A tryptophan, its broad indole ring carried on a strand, is the landmark of this site on an archaeal XRE family transcriptional regulator. The binder is a 92-residue miniprotein. Nothing here is tested at the bench: the structures and all effects on binding come from a model.

Target sequence: MTGIEIYPPGSVFWTMTHYEVAFKLQHECPYNAFSTKYPSVIISHWCNWSRDVLEIAHKDLENQTVIKSIRDLVSQLGTKVIRKSQAMSNLQVVLQHCACDKLPPPTLPVIERRNCLEIQPAVYTGGWEWYRVVAFSERDLRSLFKDLDKDCIVEIMSKRAVSDESVRETFPVSTATLLGKLTGRQLQALVVALDNGYYNIPRTATAGEIAQRLRVPRTSFVDHLRKGENKVLQGIGPYLRLKPAEI

Starting binder: SKEELESLEKALEFMRKLMKEFDLNAAEFKKKIRERVEKTGNPALSEFFDQLSNQVEAEFKGSSPVSDIMIKMFIAKNFYNYLKFMVHLEKQ

Predicted complex (target, then binder):
């Protein structure tokens, strides 16, 4: 299992290696206290240096309990909710301002100061904060973790080398980008399967029944479906690896 | 080059200021970025911004009451990160 550093022939510059790193950290903050108190809640966090957006997945809490608890959390953060959207077990909120100017600074300004790229969202769950970053050098990574270790318990979950081309691919801009390798037939198969209950539990349509309705060979439909499933799972795999199992 | 690096660094600073203008709608937000990108004369920035904008809008348009804010945040953050990457490459 050694030699994973071998690049294909024709690579131009080995010295342009960047690193994609996933890590989690723990420190005292209102988010830590909240996610410890409600361990089934998962908060996704986006920040643009002015506003925060939180997406709160809360399967084990009633909507009104989550709304009240989030307002209490946001008050502890020194800001307020200016917009919200509630769906079943999913609450989205926009915060009036982020905490990026506070001292001691929160994690995002530290990432920025060490010239790393944060790949949003950050995820808050179970008393931990989960981050993905791209660092342009191992020196930048060492500097980042040296700063974080001063005030946080930090655990590196993964570190892999990425090329310049791969860094561009770490900027997913939509679901279409994450699923961009699907052929039209693979996409059609997935959508039809979803719409006809193939993925329901219990299943309400078989692949054979759907293929018959589409007037295509069953084996062809199943092949497109299997390849489509593979591409979707491969596309979201990195995000699945960041979240803790909740079994 | 020095000229390209200076242009990219000015675009970075512009983006940090623009992201604080949270009352702009997504169309106005994109227009200000496009005008700035055109000043750089950098076709790679223009191509990336157009691709980013089109993809983000296709994903989020009309999906929820917060989708306009999500559109702006995704465009802003990803374009800012791309600019940081471009600055890094130019310094090498």
């Amino acid at each position: 299992m050694t030699g994973i550093e071998i690049y294909p022939p024709g690579s131009v510059f080995w010295t342009m290696t960047h690193y994609e790193v996933a890590f989690k950290l723990q420190h005292e903050c209102p988010y830590n206290a909240f996610s410890t108190k409600y361990p089934s809640v998962i908060i996704s966090h986006w920040c643009n240096w002015s506003r925060d957006v939180l997406e709160i997945a809360h399967k084990d809490l009633e909507n009104q309990t989550v709304i009240k608890s989030i307002r209490d959390l946001v008050s502890q953060l020194g800001t307020k909710v200016i917009r919200k959207s509630q769906a079943m077990s999913n609450l989205q909120v926009v915060l009036q301002h982020c905490a990026c100017d506070k001292l001691p600074p929160p994690t995002l300004p530290v990432i920025e100061r060490r010239n790393c790229l944060e790949i949003q969202p950050a995820v808050y769950t179970g008393g931990w904060e989960w981050y993905r970053v791209v660092a342009f050098s191992e020196r930048d990574l060492r500097s980042l973790f040296k700063d974080l270790d001063k005030d946080c318990i930090v655990e590196i979950m993964s570190k892999r080398a990425v090329s310049d081309e791969s860094v561009r691919e770490t900027f997913p801009v939509s679901t279409a980008t994450l699923l961009g390798k699907l052929t039209g037939r693979q996409l059609q198969a997935l959508v039809v399967a979803l719409d006809n209950g193939y993925y329901n539990i219990p299943r309400t349509a078989t692949a054979g029944e759907i293929a018959q309705r589409l007037r295509v060979p069953r084996t062809s439909f199943v092949d497109h479906l299997r390849k489509g499933e593979n591409k979707v799972l491969q596309g979201i795999g990195p995000y699945l690896r960041l979240k803790p199992a909740e079994i | 080059s020095k000229e390209e690096l200076e242009s990219l660094e000015k675009a970075l600073e512009f983006m940090r200021k623009l992201m604080k203008e949270f009352d702009l709608n997504a169309a106005e937000f994109k227009k200000k970025i496009r005008e700035r990108v055109e000043k750089t004369g950098n076709p790679a920035l223009s191509e990336f911004f157009d691709q980013l904008s089109n993809q983000v809008e296709a994903e989020f348009k009309g999906s929820s009451p917060v989708s306009d804010i999500m559109i702006k945040m995704f465009i802003a953050k990803n374009f800012y990160n791309y600019l940081k990457f471009m600055v890094h490459l130019e310094k090498q």

The binder's helix 4 runs across the site, passing that tryptophan, Trp46. Each round makes its changes in the parent, the best binder so far, and is judged against it.

## Round 1

Is complex formation favoured or disfavoured by Leu52Gln + Gln55Tyr + Pro65His?

Prediction: Disfavoured. On helix 3, Gln52 only grazes target Phe171, while Tyr55 finds target Pro172. In the loop before helix 4, His65 meets target Ala87 in place of Ser85, and binder Ser64 loses its hydrogen bond to target Gln92. Proline may help shape this loop, though the changes cannot be separated. The parent stays.

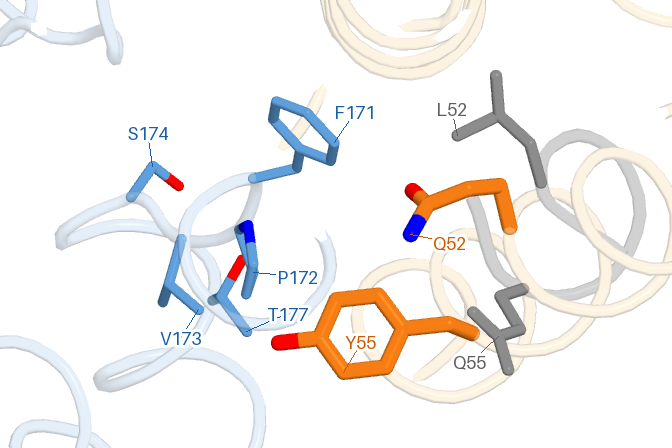
Gln55Tyr and Leu52Gln near target Phe171 and Pro172, with old side chains gray, new ones orange and target residues blue. Each close-up shows one of several predicted models, with close polar atoms joined by dashes; the description keeps to bonds found in a majority of the models.

## Round 2

How does Ala11Val + Ile69Val + Met73Ile + Phe85Val affect the thermodynamic favourability of binding?

Prediction: It goes up. Position 11 makes no lasting target contact. On helix 4, Val69 adds target Val53 to its contact with Val94, Ile73 keeps target Trp46, Asn48 and Val53, and Val85 stays against target Phe136. Compact, branched side chains may suit these largely nonpolar patches, even though salt bridges to target Glu112 and Glu118 are lost. All four changes carry forward.

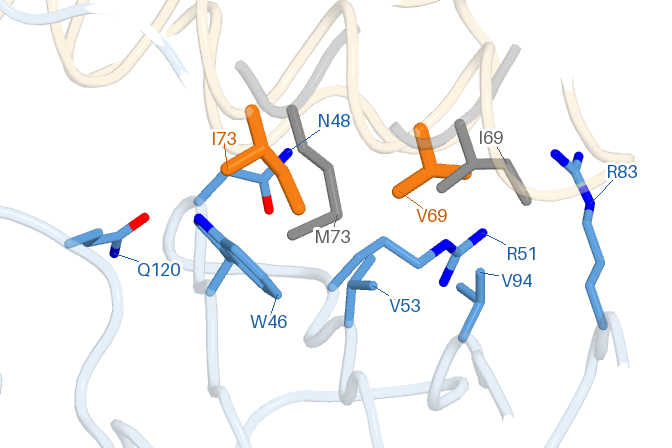
Met73Ile and Ile69Val beside target Trp46, Val53 and Val94.

## Round 3

What is the verdict on Phe22Thr: tighter, looser or the same binding?

Prediction: Tighter. In the loop after helix 1, Phe22 lies against target Ser50, Arg51 and His97, whereas Thr22 touches only Arg51. Binder Lys77 also regains its salt bridge to target Glu118. A small polar residue plausibly suits this polar edge better than a bulky ring. Thr22 joins the parent.

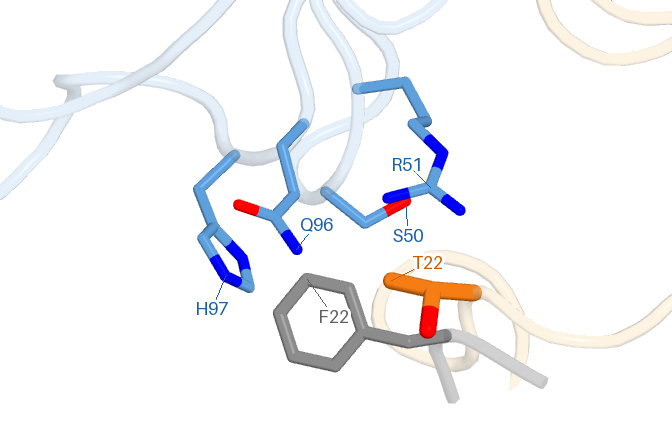
Phe22Thr near target Ser50, Arg51 and His97.

## Round 4

If Glu21Phe were the only difference from the parent, would binding remain the same?

Prediction: No, it would decrease. Glu21, in the same loop, brushes target Ser50, and Phe21 finds no lasting partner. An exposed ring may be a liability, but the contacts do not explain the loss. The change is dropped.

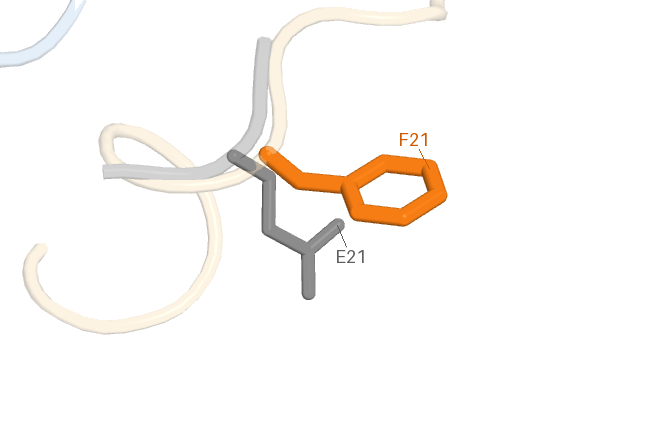
Glu21Phe, with no target residue close enough to draw.

## Round 5

Could Lys20Gln + Glu21Asn + Gln51Tyr + Glu59His give the binder a tighter hold?

Prediction: No, the hold stays similar. Positions 20 and 21 contribute little before or after. The binder shifts, and Tyr51 on helix 3 settles against the target's N-terminal stretch, Glu5 to Pro9. His59 trades a salt bridge with target Lys181 for contact with Ile4 and Thr177. Gains and losses may cancel, and the parent stays.

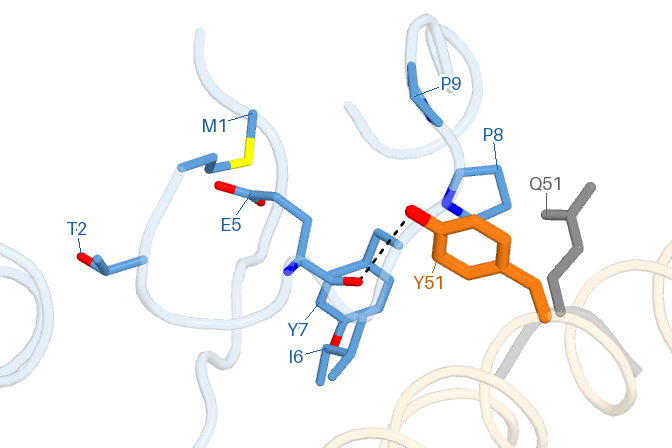
Gln51Tyr beside target Glu5, Ile6, Tyr7, Pro8 and Pro9.

## Round 6

Does the Val66Ser + Val69Ile + Lys84Gln + Leu89Thr variant gain or lose affinity?

Prediction: It loses a great deal. Along helix 4, Ser66 hydrogen-bonds to target Gln92 but gives up Val94, Ile69 leaves target Val53, and Thr89 leaves target Asp164. Neutral Gln84 cannot keep the lysine's salt bridge to target Glu112. Lost charge pairing and thinner nonpolar packing could both contribute. None of these changes is kept.

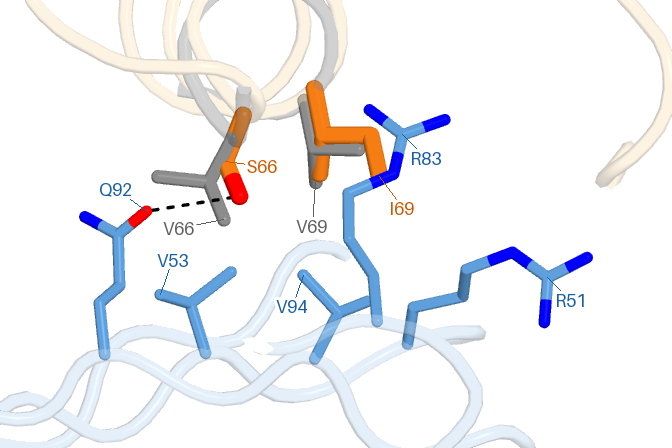
Val69Ile and Val66Ser near target Val53, Arg83, Gln92 and Val94.

## Round 7

Does Lys20Phe + Lys72Gln + Asn81Lys + Lys84Arg favour or disfavour the complex?

Prediction: The complex is disfavoured. Phe20 rests on target Trp49, and Gln72 loses a faint contact with target Asn48. Arg84 preserves the bridge to target Glu112. Lys81, however, abandons the asparagine's hydrogen bond to the backbone of target Glu118 and reaches that of Val167 and Thr170 instead. The shorter amide may fit better, though it is not tested alone. The parent stays.

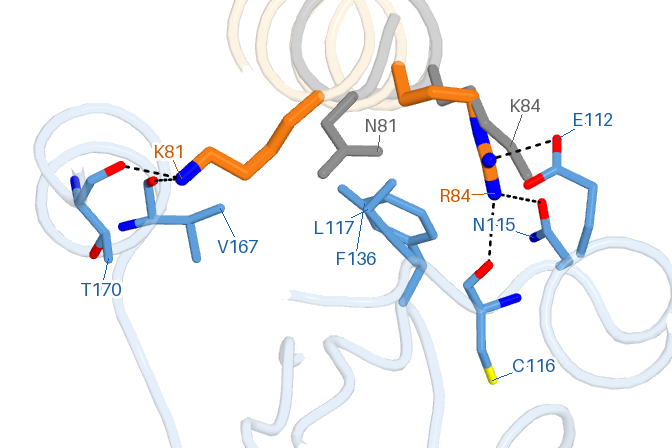
Lys84Arg and Asn81Lys among target Glu112, Asn115, Leu117, Val167 and Thr170.

## Round 8

What does Lys84Glu do to the thermodynamic favourability of binding?

Prediction: It goes down sharply. Glu84 still touches target Leu117, but the salt bridge to target Glu112 is gone. Binder Tyr80 also loses its hydrogen bond to Glu112, and binder Lys77 its bridge to target Glu118. Placing one carboxylate near another probably unsettles this whole polar network. Lys84 stays.

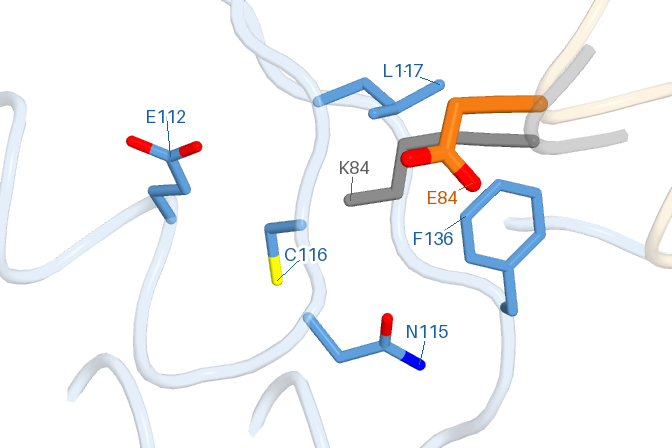
Lys84Glu near target Glu112, Asn115 and Leu117.

## Round 9

Is binding tighter, looser or the same with Ile73Met + His88Asn + Leu89Thr + Gln92Leu?

Prediction: Looser. Met73 spreads onto target Cys47 and Asp52, while binder Val69 loses target Val53. Near the binder's C-terminus, Asn88 and Thr89 hydrogen-bond to target Asn115 and Arg168 respectively, and Leu92 keeps target Met16. The new bonds may not make up for disturbed packing around Val53 and another loss of the bridge to target Glu118. The parent stays.

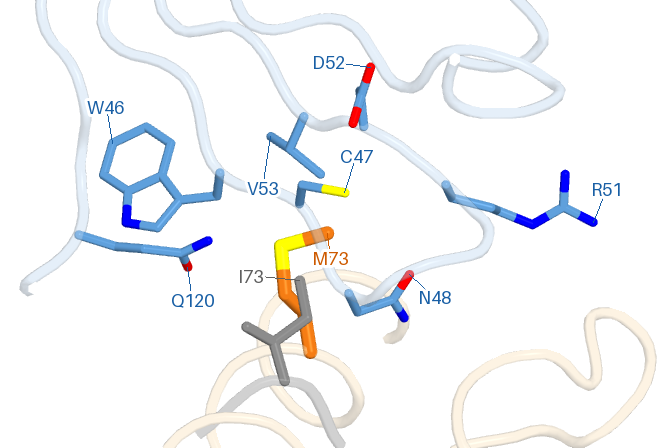
Ile73Met beside target Trp46, Cys47, Asp52 and Val53.

## Round 10

With only Lys77Arg + Lys84Arg + Gln92Asn changed, would binding remain the same?

Prediction: Yes, about the same. Arg77 touches target Cys47 and Gln120 but does not pair with Glu118, and Asn92 leaves target Met16. Arg84 keeps the bridge to target Glu112 and adds hydrogen bonds to Asn115 and the Cys116 backbone. Either positive side chain therefore seems acceptable at 84. The parent stays.

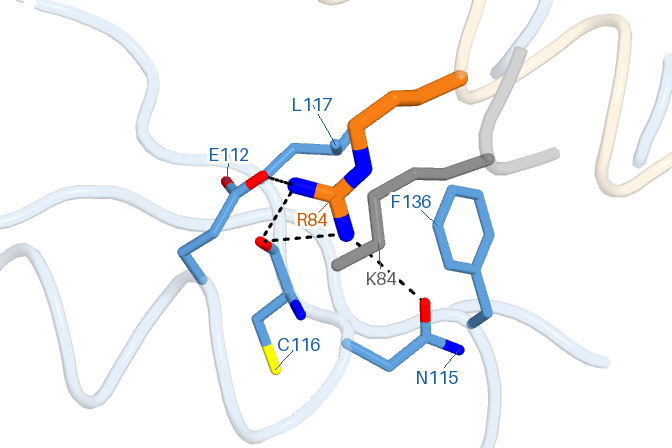
Lys84Arg beside target Glu112, Asn115, Cys116 and Leu117.

## Round 11

Could Phe74Ile + Lys77Arg + Leu89Lys tighten the binder's hold?

Prediction: Yes, the hold is tighter. Ile74 keeps target Trp46 while releasing Pro172. Arg77 this time retains the salt bridge to target Glu118, and Lys89 only skims target Asp164, which leucine lay against. Lysine may suit that acidic surrounding better, but the contacts do not clearly explain the gain. All three changes carry forward.

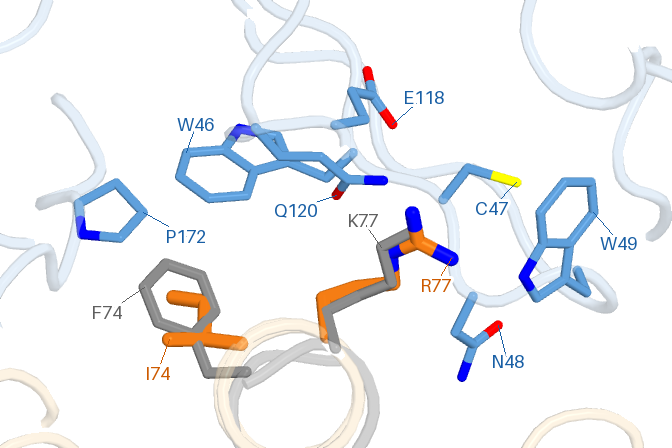
Lys77Arg and Phe74Ile near target Trp46, Glu118, Gln120 and Pro172.

## Round 12

Is affinity gained or lost with Glu59Lys + Phe60Tyr + Pro65Ile + Tyr80Trp?

Prediction: Much is lost. Lys59 leaves target Thr177, Tyr60 makes only glancing contact, and Ile65 lacks the proline's backbone hydrogen bond to target Arg83. Trp80, with no hydroxyl, gives up the hydrogen bond to target Glu112 and lies on Trp49. Binder Arg77 and Lys84 both lose their salt bridges, suggesting that helix 4 sits less well. The parent stays.

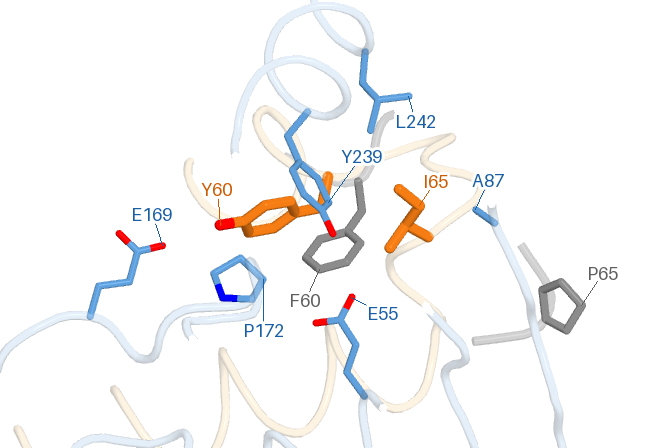
Pro65Ile and Phe60Tyr near target Ala87 and Pro172, with the old binder laid onto the new pose.

## Round 13

Is complex formation favoured or disfavoured by Arg16Glu + Phe60Met + Ser64Asp?

Prediction: Disfavoured. Glu16 on helix 1 and Met60 in the loop lose already faint contacts, and Asp64 still brushes target Ser85. Binder Arg77 switches from target Glu118 to Glu112, which loses its hydrogen bond from binder Tyr80. Reversing the charge at 16, near Glu112, may prompt this rearrangement. The changes are dropped.

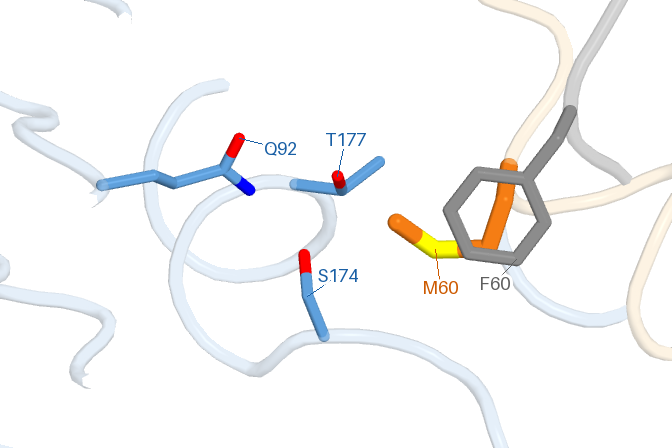
Phe60Met near target Gln92, Ser174 and Thr177.

## Round 14

How does the thermodynamic favourability of binding respond to Glu59Leu + Ser64Asn + Val69Ile + Arg77Lys?

Prediction: It is essentially unaffected. Leu59 adds target Lys181, and Asn64 hydrogen-bonds to target Ser85 and Gln92. Ile69 exchanges target Arg51 and Val53 for Arg83. Lys77 bridges to target Glu118 just as arginine does, suggesting that either can fill this role. The parent stays.

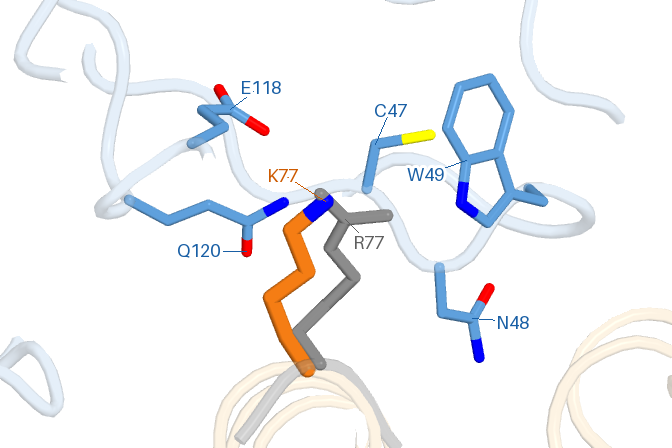
Arg77Lys beside target Glu118 and Gln120.

## Round 15

What is the verdict on Glu57Asp: tighter, looser or the same?

Prediction: About the same. Neither acid at this helix 3 position has a lasting target contact, so shortening it probably matters little. Binder Gln92 leaves target Met16 without evident cost. Glu57 stays.

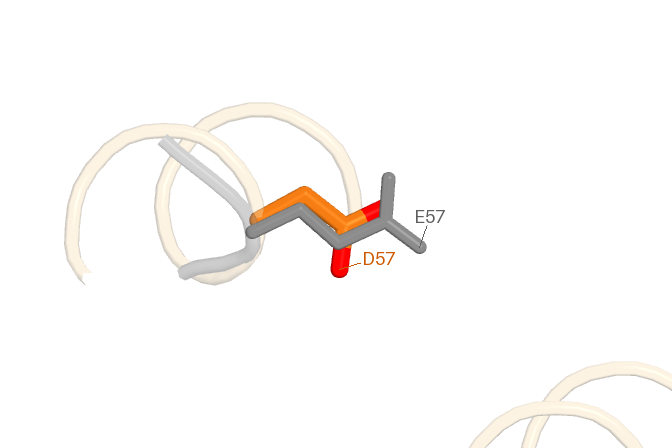
Glu57Asp, with no target residue near enough to draw.

## Round 16

If Lys20Leu + Ile74Val + Tyr82Trp alone set a variant apart from the parent, would binding remain the same?

Prediction: Yes, roughly. Leu20 firms up a faint contact with target Trp49, Val74 trades target Trp46 for Pro172, and Trp82 reaches target Asp164 and Arg168, which the tyrosine does not. Extra contact at the edges may merely offset the loss at Trp46. The parent stays.

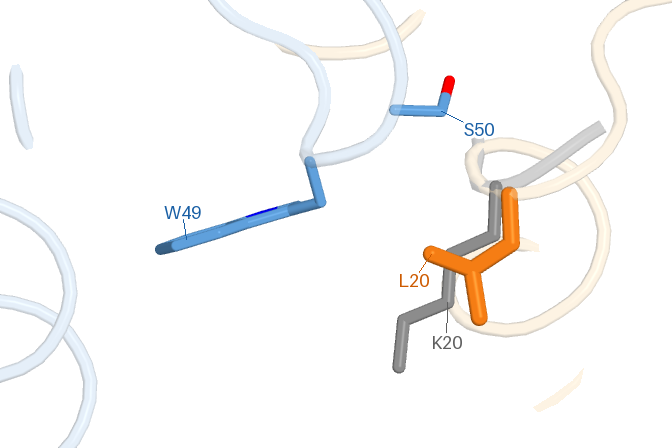
Lys20Leu beside target Trp49 and Ser50.

## Round 17

Could Glu59Phe + Met70Phe + Val85Ile + His88Val give a tighter hold on the target?

Prediction: No, a much looser one. Phe59 makes a backbone hydrogen bond to target Thr177, and Ile85 and Val88 both keep target Phe136. Phe70 retains target Trp46 and Val53 and adds Gln92, but binder Val69 and Ile73 lose target Val53 and Cys47 respectively. A rigid ring may crowd a patch where methionine can flex, though no variant isolates it. The parent stays.

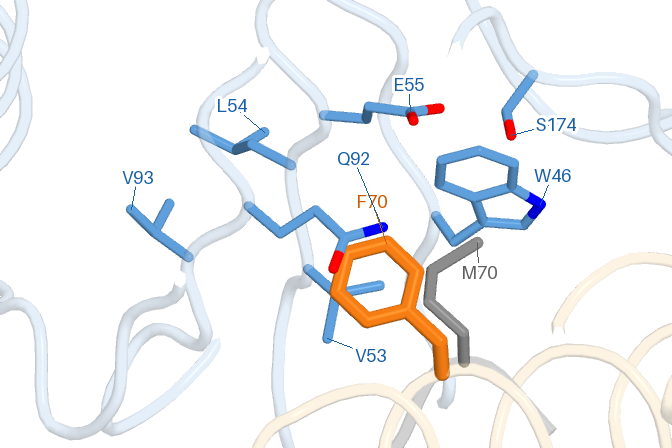
Met70Phe among target Trp46, Val53 and Gln92.

## Round 18

Does the Glu59Trp + Pro65Glu + Lys84Ile variant gain or lose affinity?

Prediction: It loses heavily. Trp59 covers target Thr177 and Leu178, while Glu65 loses the backbone hydrogen bond to target Arg83. Ile84 lies against target Leu117 and Phe136 but cannot bond to Glu112 or Asn115. As in round 8, losing the positive charge is a likely contributor. The changes are dropped.

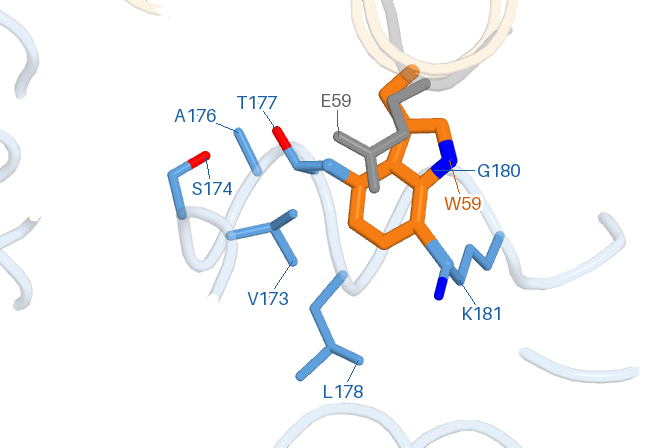
Glu59Trp near target Thr177, Leu178 and Lys181.

## What the target wants

The best design comes from round 11 and carries Ala11Val + Phe22Thr + Ile69Val + Met73Ile + Phe74Ile + Lys77Arg + Phe85Val + Leu89Lys. It is predicted to bind far better than the start, with a confidently modelled interface.

Final binder: SKEELESLEKVLEFMRKLMKETDLNAAEFKKKIRERVEKTGNPALSEFFDQLSNQVEAEFKGSSPVSDVMIKIIIARNFYNYLKVMVHKEKQ

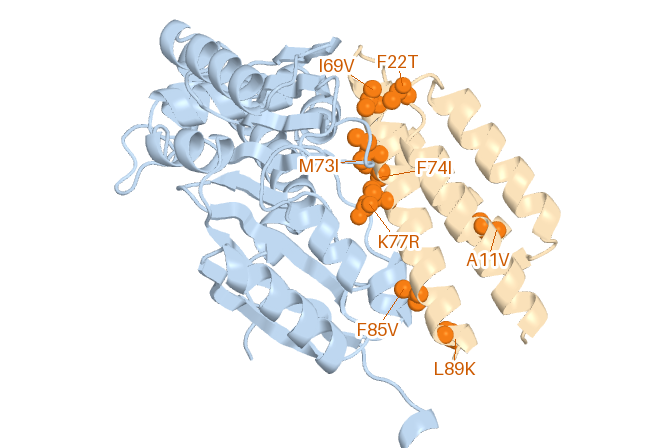
The final complex, with the target pale blue, the binder pale orange and side chains that differ from the start as orange spheres.

The predictions favour a helix 4 with two kinds of surface. Its first part offers moderate aliphatic side chains, Val66, Val69, Met70, Ile73 and Ile74, to the patch formed by target Trp46, Val53 and Val94. Its later part is more polar: lysine or arginine at 77 for target Glu118, Asn81 for that residue's backbone, and Tyr80 with a positive residue at 84 for target Glu112. Beyond these, binder Val85 and His88 cover target Phe136. In the loops, the predictions favour threonine over phenylalanine at 22, and they keep Pro65.

The clearest thing to avoid is an acid at 84, and every variant lacking a positive charge there is predicted to bind far worse. Phenylalanine at 21 is also disfavoured. Larger rings at 70 or 80 and replacements for Pro65 are suspect, though they appear only alongside other changes. Added contact around the rim does not in itself improve predicted binding.